Interviewer: This site on a bacterial plasmid stabilization system protein mixes greasy side chains with positively charged ones. How does a minibinder cover the former without stranding the latter away from water?

The target is: MSVATLSPRARNDLLAAIRWITKDNPAAARALREAVAATAGRIGVHPEIGMIRPDLADPPYRFVALTGFPYVIVYNSQRVPPRILRILHGAQDIPEVLREP

The starting binder is: EEDIDEEFFDNVFLDIIIDFLIEAPLSDERQDELLDILEKEYQKSVEELKKIKDPEEVRKKMYEILKKLFEEFLKR

Here is the predicted structure of the unmutated complex.
């Protein structure tokens, strides 16, 4: 049994999202954290659950939306276990953000 | 060949600091100060924590170390 892991960049993405949200809505911040954890579990079990989006990034990157939140998880489905690379807000320019180190 | 165990420690640290940030609403400046303090203590502690084989014991010990600093920080 495996769970998708968070890269250092994804950990920072999550922390930044939590810092923004918790200022006004700690319950929503807690819910976001739980949604990320649940999605990491699902990715670990079914690495193919996310969509391939060539318009946003080349394979093996896959994209899965966090239900109830305006966030998208970007992960490498070919890692064992899969590796979450970014947790990005939907308003961001995703191709531009993914080109950054 | 796999650094899953090292990522485990960083992930436990992340879980704990997120708990603290949700628990205590702080200004951006105070959050930065708290995170710096916690990160420094984590770096000092992590090599000893890596000697522990039980993941639940790691979580408990890391939480105890960091919670003490968090509580002292809130008094300031």
């Amino acid at each position: 049994m495996s769970v998708a892991t968070l890269s250092p960049r994804a950990r920072n993405d999550l922390l930044a999202a939590i810092r923004w949200i918790t200022k006004d809505n700690p319950a929503a911040a807690r819910a976001l954290r739980e949604a990320v954890a649940a999605t990491a579990g699902r990715i670990g079990v079914h690495p193919e659950i996310g969509m391939i989006r060539p318009d946003l990034a080349d394979p093996p990157y896959r994209f899965v939306a966090l239900t109830g939140f305006p966030y998208v998880i970007v992960y490498n489905s070919q890692r064992v276990p899969p590796r979450i690379l970014r947790i990005l807000h939907g308003a961001q320019d995703i191709p531009e953000v993914l080109r950054e180190p | 060949e796999e650094d899953i165990d090292e990522e485990f420690f960083d992930n436990v640290f992340l879980d704990i600091i997120i708990d603290f940030l949700i628990e205590a609403p702080l200004s951006d400046e105070r959050q930065d100060e708290l995170l710096d303090i916690l990160e420094k203590e984590y770096q000092k502690s992590v090599e000893e924590l890596k000697k522990i084989k039980d993941p639940e014991e790691v979580r408990k010990k890391m939480y105890e170390i960091l919670k003490k600093l968090f509580e002292e920080f809130l008094k300031r």

Designer: It begins with hydrophobic residues against the target's helices and acidic ones beside the charges. All structures and binding effects here are computed predictions, not laboratory measurements.

Interviewer: Briefly, how does D15V+I22S change binding?

Designer: It sharply erodes predicted binding. The binder's D15 formed a salt bridge with target R33, and its I22 lay against target P26, A29 and R30. The variant has no reliable placement, so I can't separate the effects.

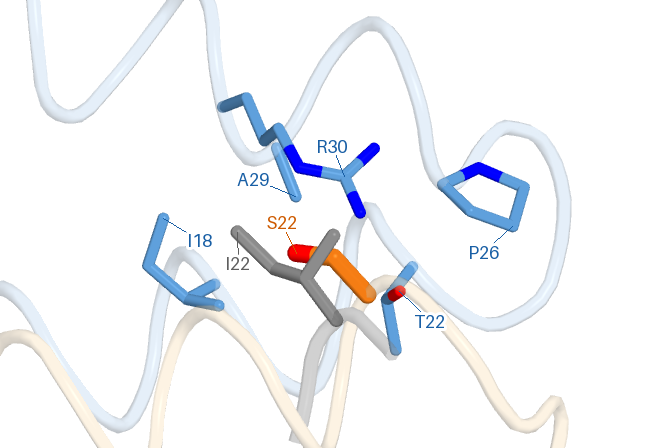
I22S is shown near target P26, A29 and R30, with the old side chain gray, the new one orange and target residues blue. In every panel, a dashed line is a polar contact in that particular model; the discussion ignores those that don't recur across predictions.

Interviewer: Is L21P+L35I better, worse or a tie?

Designer: Far worse, as modelled. Binder L21 grazed target L15, R19 and T22, while binder L35 rested on R19. No dependable arrangement emerges; proline may disrupt the first helix.

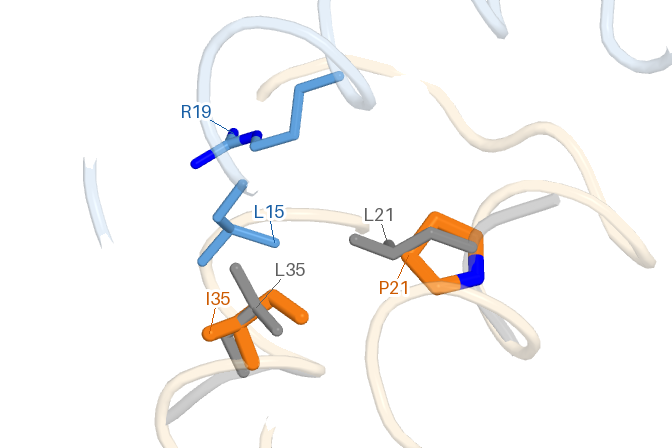
L21P+L35I is overlaid on the earlier design's pose beside target L15 and R19.

Interviewer: Would D10E+I18L make a stronger or weaker binder?

Designer: Stronger, by prediction. Binder E10 still lies against target R11 but loses the salt bridge. Binder L18 keeps target L14, I18 and R33 and adds L15, while binder I22 gains target I18. Fuller hydrophobic packing may outweigh the lost charge pair. Both substitutions carry forward.

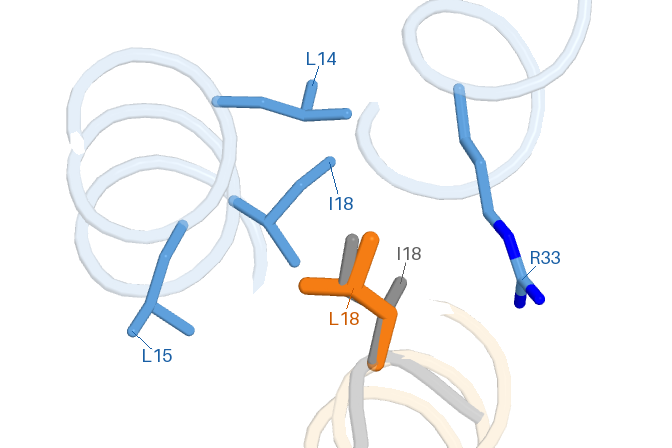
I18L is shown among target L14, L15, I18 and R33.

Interviewer: Sum up what Q31D+D32K does.

Designer: Greatly reduced predicted binding against the best design so far. Binder position 31 trades its hydrogen bond to target R19 for a salt bridge, but position 32 loses its own bridge, and binder L35 leaves R19. Lysine probably suits this positive neighborhood poorly.

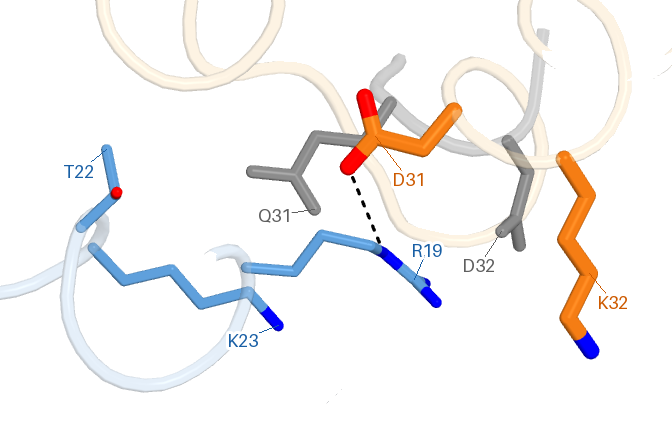
Q31D+D32K is shown beside target R19, T22 and K23.

Interviewer: What's E7N+L14K likely to do?

Designer: Diminish binding severely, the predictions say. Binder N7 loses the salt bridge to target R83. Binder K14 hydrogen-bonds to target N12 instead of resting on target R11, which binder E10 also leaves. The new polar contacts seem a poor exchange.

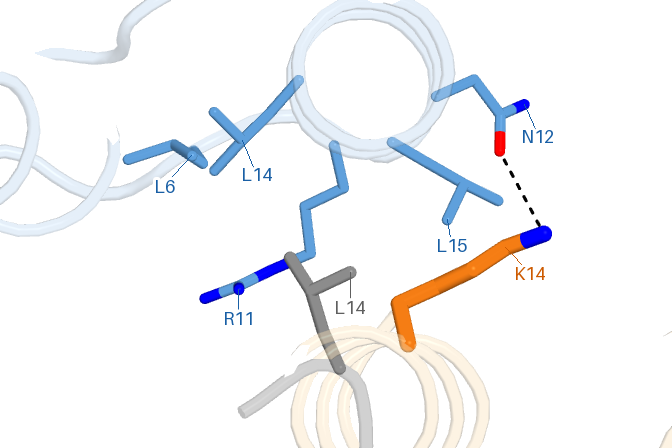
L14K is shown near target R11, N12 and L15.

Interviewer: How does D3I+D15F change binding?

Designer: It boosts modelled binding. Binder loop position 3, previously without a steady partner, now meets target V80 and P81. Binder F15 gives up aspartate's polar bonds to target R33 and nestles against target L14, R33 and A37. Binder N11 also engages target T5 and L6, though binder I17 leaves target L15. Burying more nonpolar surface plausibly helps, and both substitutions stay.

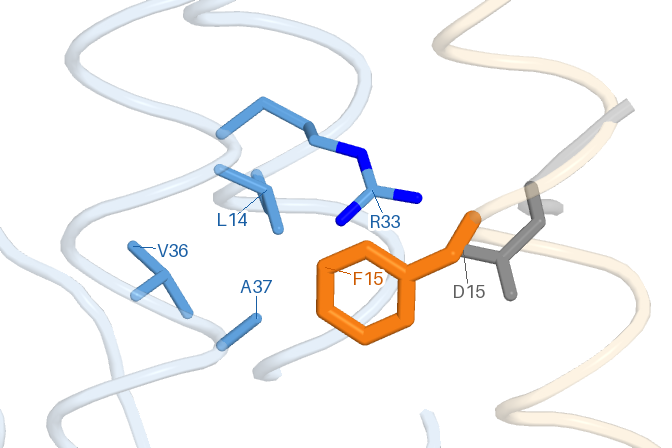
D15F is shown with target L14, R33, V36 and A37.

Interviewer: Better, worse or a tie for E7Y+I22L?

Designer: About a tie in the predictions. Binder Y7 swaps a hydrogen bond to target T5 and a salt bridge to target R83 for packing against target S7, P8 and R83. Binder L22 drops target P26 and reaches R33. Gains and losses may cancel, and neither substitution is kept.

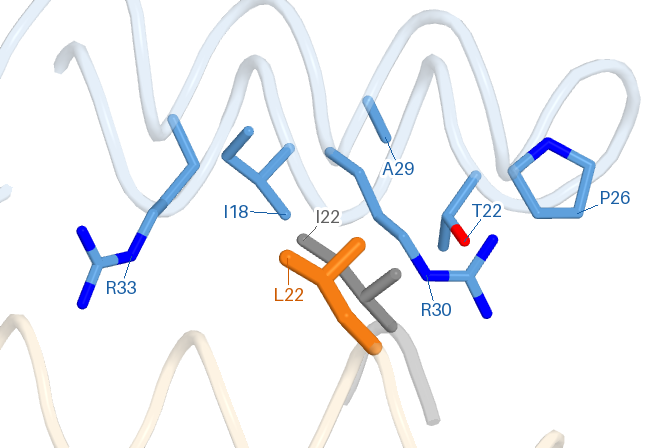
I22L is shown among target I18, P26, A29, R30 and R33.

Interviewer: Stronger or weaker with L14Q+D19W?

Designer: Predicted to be much weaker. Binder L14 leaned on target R11, and binder D19 paired with target R33. Removing both supports could explain it, but the new contacts are too uncertain to read.

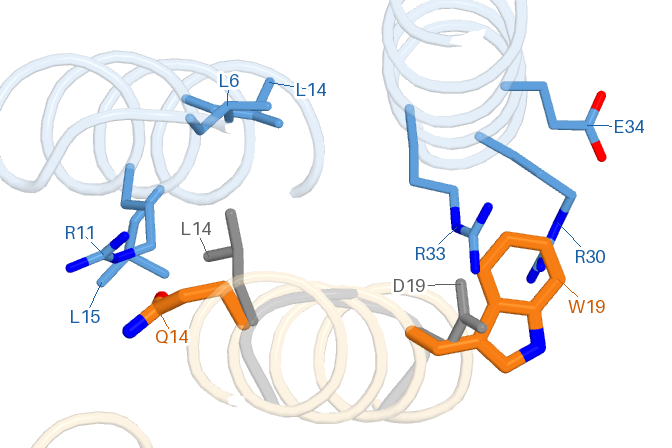
L14Q+D19W is overlaid on the earlier design's pose near target R11, L15, R30 and R33.

Interviewer: What is the consequence of E23R+Q31R?

Designer: Heavily reduced binding, as computed. Binder position 23 had no stable contact and now only brushes target R30. Binder R31 loses glutamine's hydrogen bond to target R19 and brings positive charge near target R19 and K23, suggesting repulsion. Binder D19 also loses its bridge to target R33.

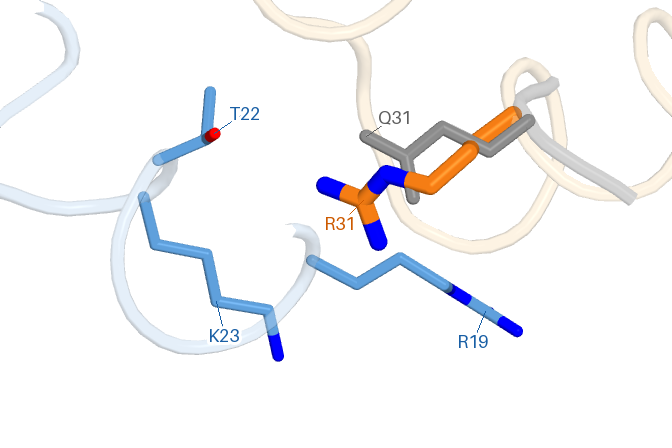
Q31R is shown beside target R19, T22 and K23.

Interviewer: What would you expect from F15Q+L21H?

Designer: A steep drop in predicted binding. The binder loses the ring that covered target L14, R33 and A37, and a more polar residue replaces its lightly touching L21. Lost hydrophobic contact is a reasonable guess, but there is no trustworthy bound structure to check.

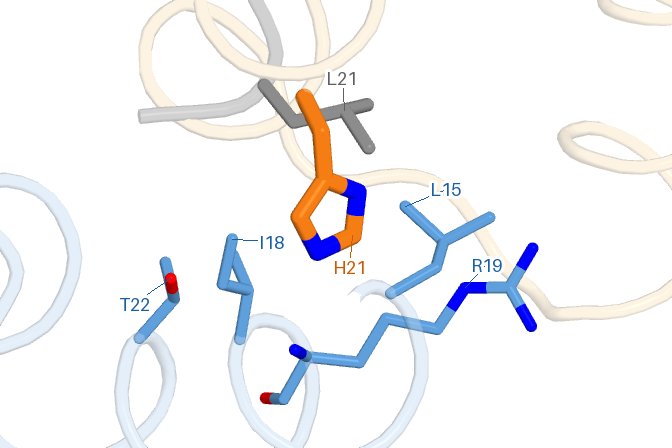
L21H is shown near target L15, I18, R19 and T22.

Interviewer: How does E2I+I22D affect binding?

Designer: It badly erodes computed binding. Binder E2 touched target V3, and binder I22 sat among target I18, P26, A29 and R30. The variant's placement is unresolved, though burying aspartate in that largely nonpolar patch would probably be costly.

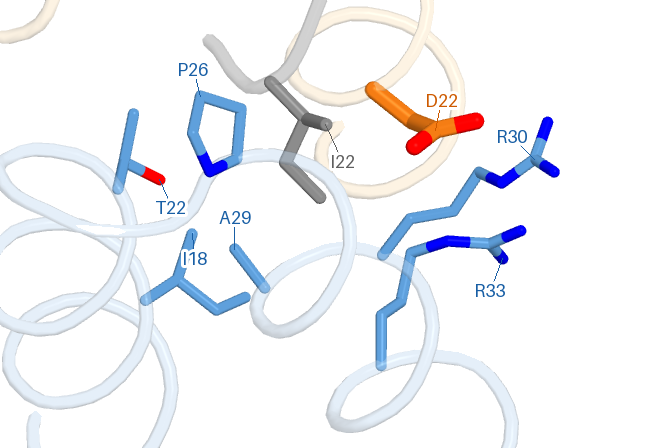
I22D is shown among target I18, P26, A29 and R30.

Interviewer: How would you tag E1D+F15L?

Designer: Worse, by prediction. Binder position 1 goes from a glancing contact to a backbone hydrogen bond with target M1. Binder L15 holds target R33 but misses target L14 and A37, perhaps because leucine is too small. Binder I3 also loses target V80, and binder N11 its hydrogen bond to target L6.

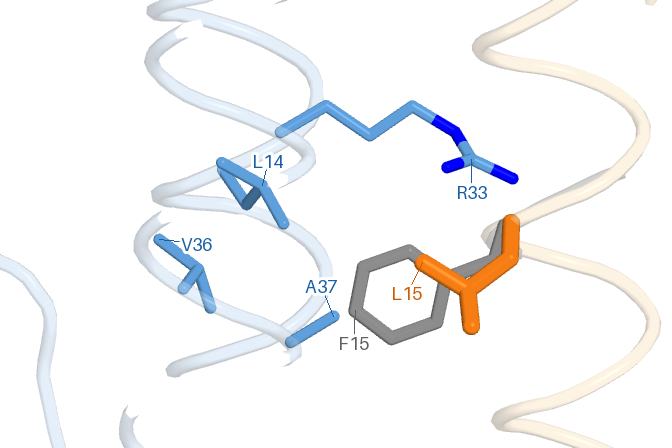
F15L is shown with target L14, R33, V36 and A37.

Interviewer: Would E2I+F15L be stronger or weaker?

Designer: Weaker, as modelled. Binder I2 leaves target V3 and only skims M1, while binder L15 again misses target L14 and A37. Similar losses in both variants point toward F15L, although it never appears alone.

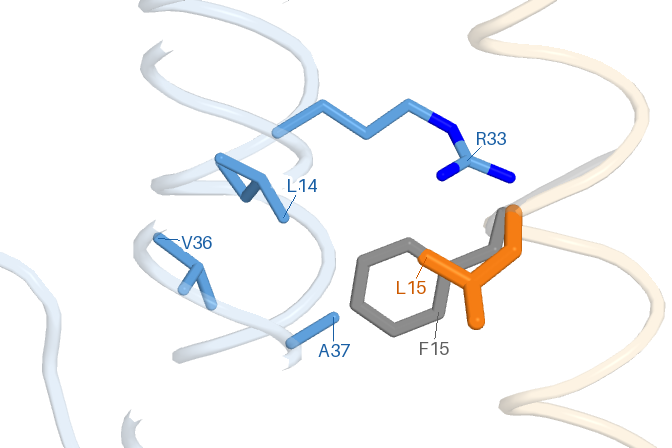
F15L is shown facing target L14, R33 and A37.

Interviewer: Summarise I22L+D28L for me.

Designer: Much reduced predicted binding. Binder L22 again exchanges target P26 for R33. Binder L28 keeps a backbone hydrogen bond with target R19, but simple packing replaces the salt bridge to target K23. Since I22L was tolerated alongside E7Y, the lost acid is the likelier cause.

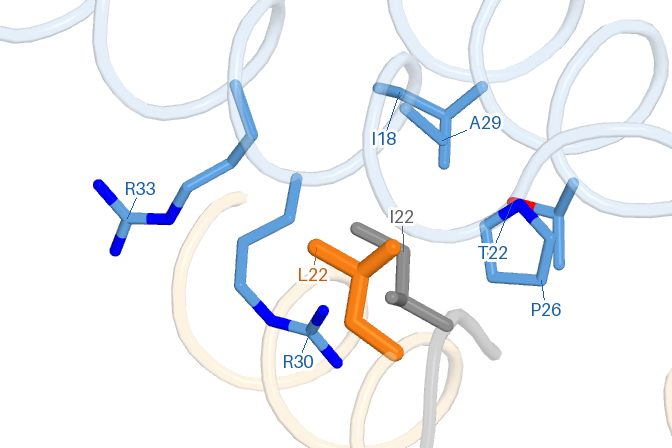
I22L is shown near target I18, A29, R30 and R33.

Interviewer: What's E10W+L21R likely to do?

Designer: It is expected to diminish binding greatly. Binder W10 retains contact with target R11. Binder R21 presses on target L15, which leucine only grazed, but puts its charge near target R19. The binder shifts and its Q31 lets go of R19, consistent with repulsion.

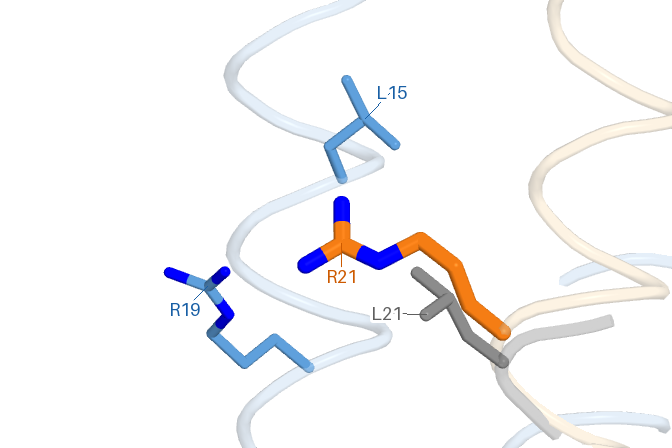
L21R is shown beside target L15 and R19.

Interviewer: How does F15Y+L18F change binding?

Designer: It strongly erodes modelled binding. Binder Y15 keeps target R33 and A37 but loses target L14, and binder F18 loses target I18. Two enlarged neighbors may fit this surface poorly, though neither can be blamed alone.

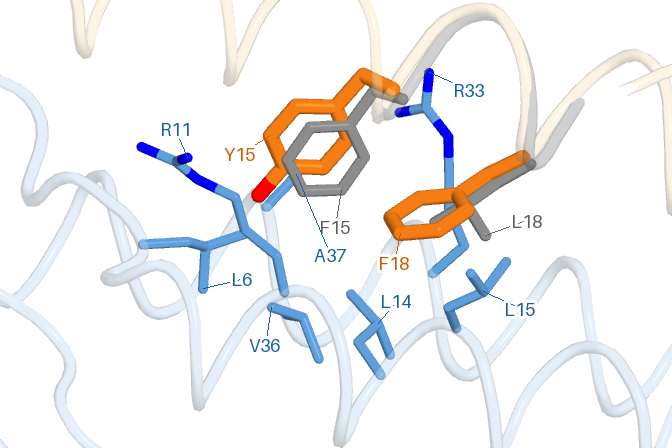
F15Y+L18F is shown among target L14, L15, R33 and A37.

Interviewer: Which design comes out best overall?

Designer: The one carrying D3I+D10E+D15F+I18L. It is predicted to bind far better than the start, with a confidently modelled interface.

Its sequence is: EEIIDEEFFENVFLFIILDFLIEAPLSDERQDELLDILEKEYQKSVEELKKIKDPEEVRKKMYEILKKLFEEFLKR

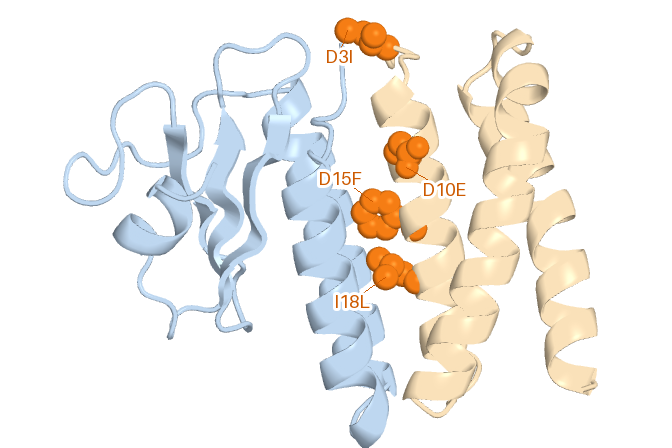
The whole final complex is shown with the target pale blue, the binder pale orange and the side chains of D3I+D10E+D15F+I18L as orange spheres.

Interviewer: So what does this target want from a binder?

Designer: The predictions favor a hydrophobic stripe on the binder's first helix: phenylalanine at 15, leucine at 18 and isoleucine, or perhaps leucine, at 22. Together these cover target L14, L15, I18, A29 and A37. Binder L14 rests on target R11, and a hydrophobic residue at binder position 3 extends the interface to target V80 and P81.

Around that stripe, they favor acids facing positive charges: binder E7, D19, D28 and D32 pair with target R83, R33, K23 and R19, respectively. The binder's neutral N11 and Q31 add hydrogen bonds to target L6 and R19. Not every salt bridge needs keeping, since those at binder positions 10 and 15 disappear in improved variants.

Because substitutions come in pairs, individual preferences remain inferences. With that caution, the predictions argue against positive charge near target R19 and K23, polar replacements in the hydrophobic stripe, proline in the first helix, shrinking binder F15, or enlarging binder positions 15 and 18 together.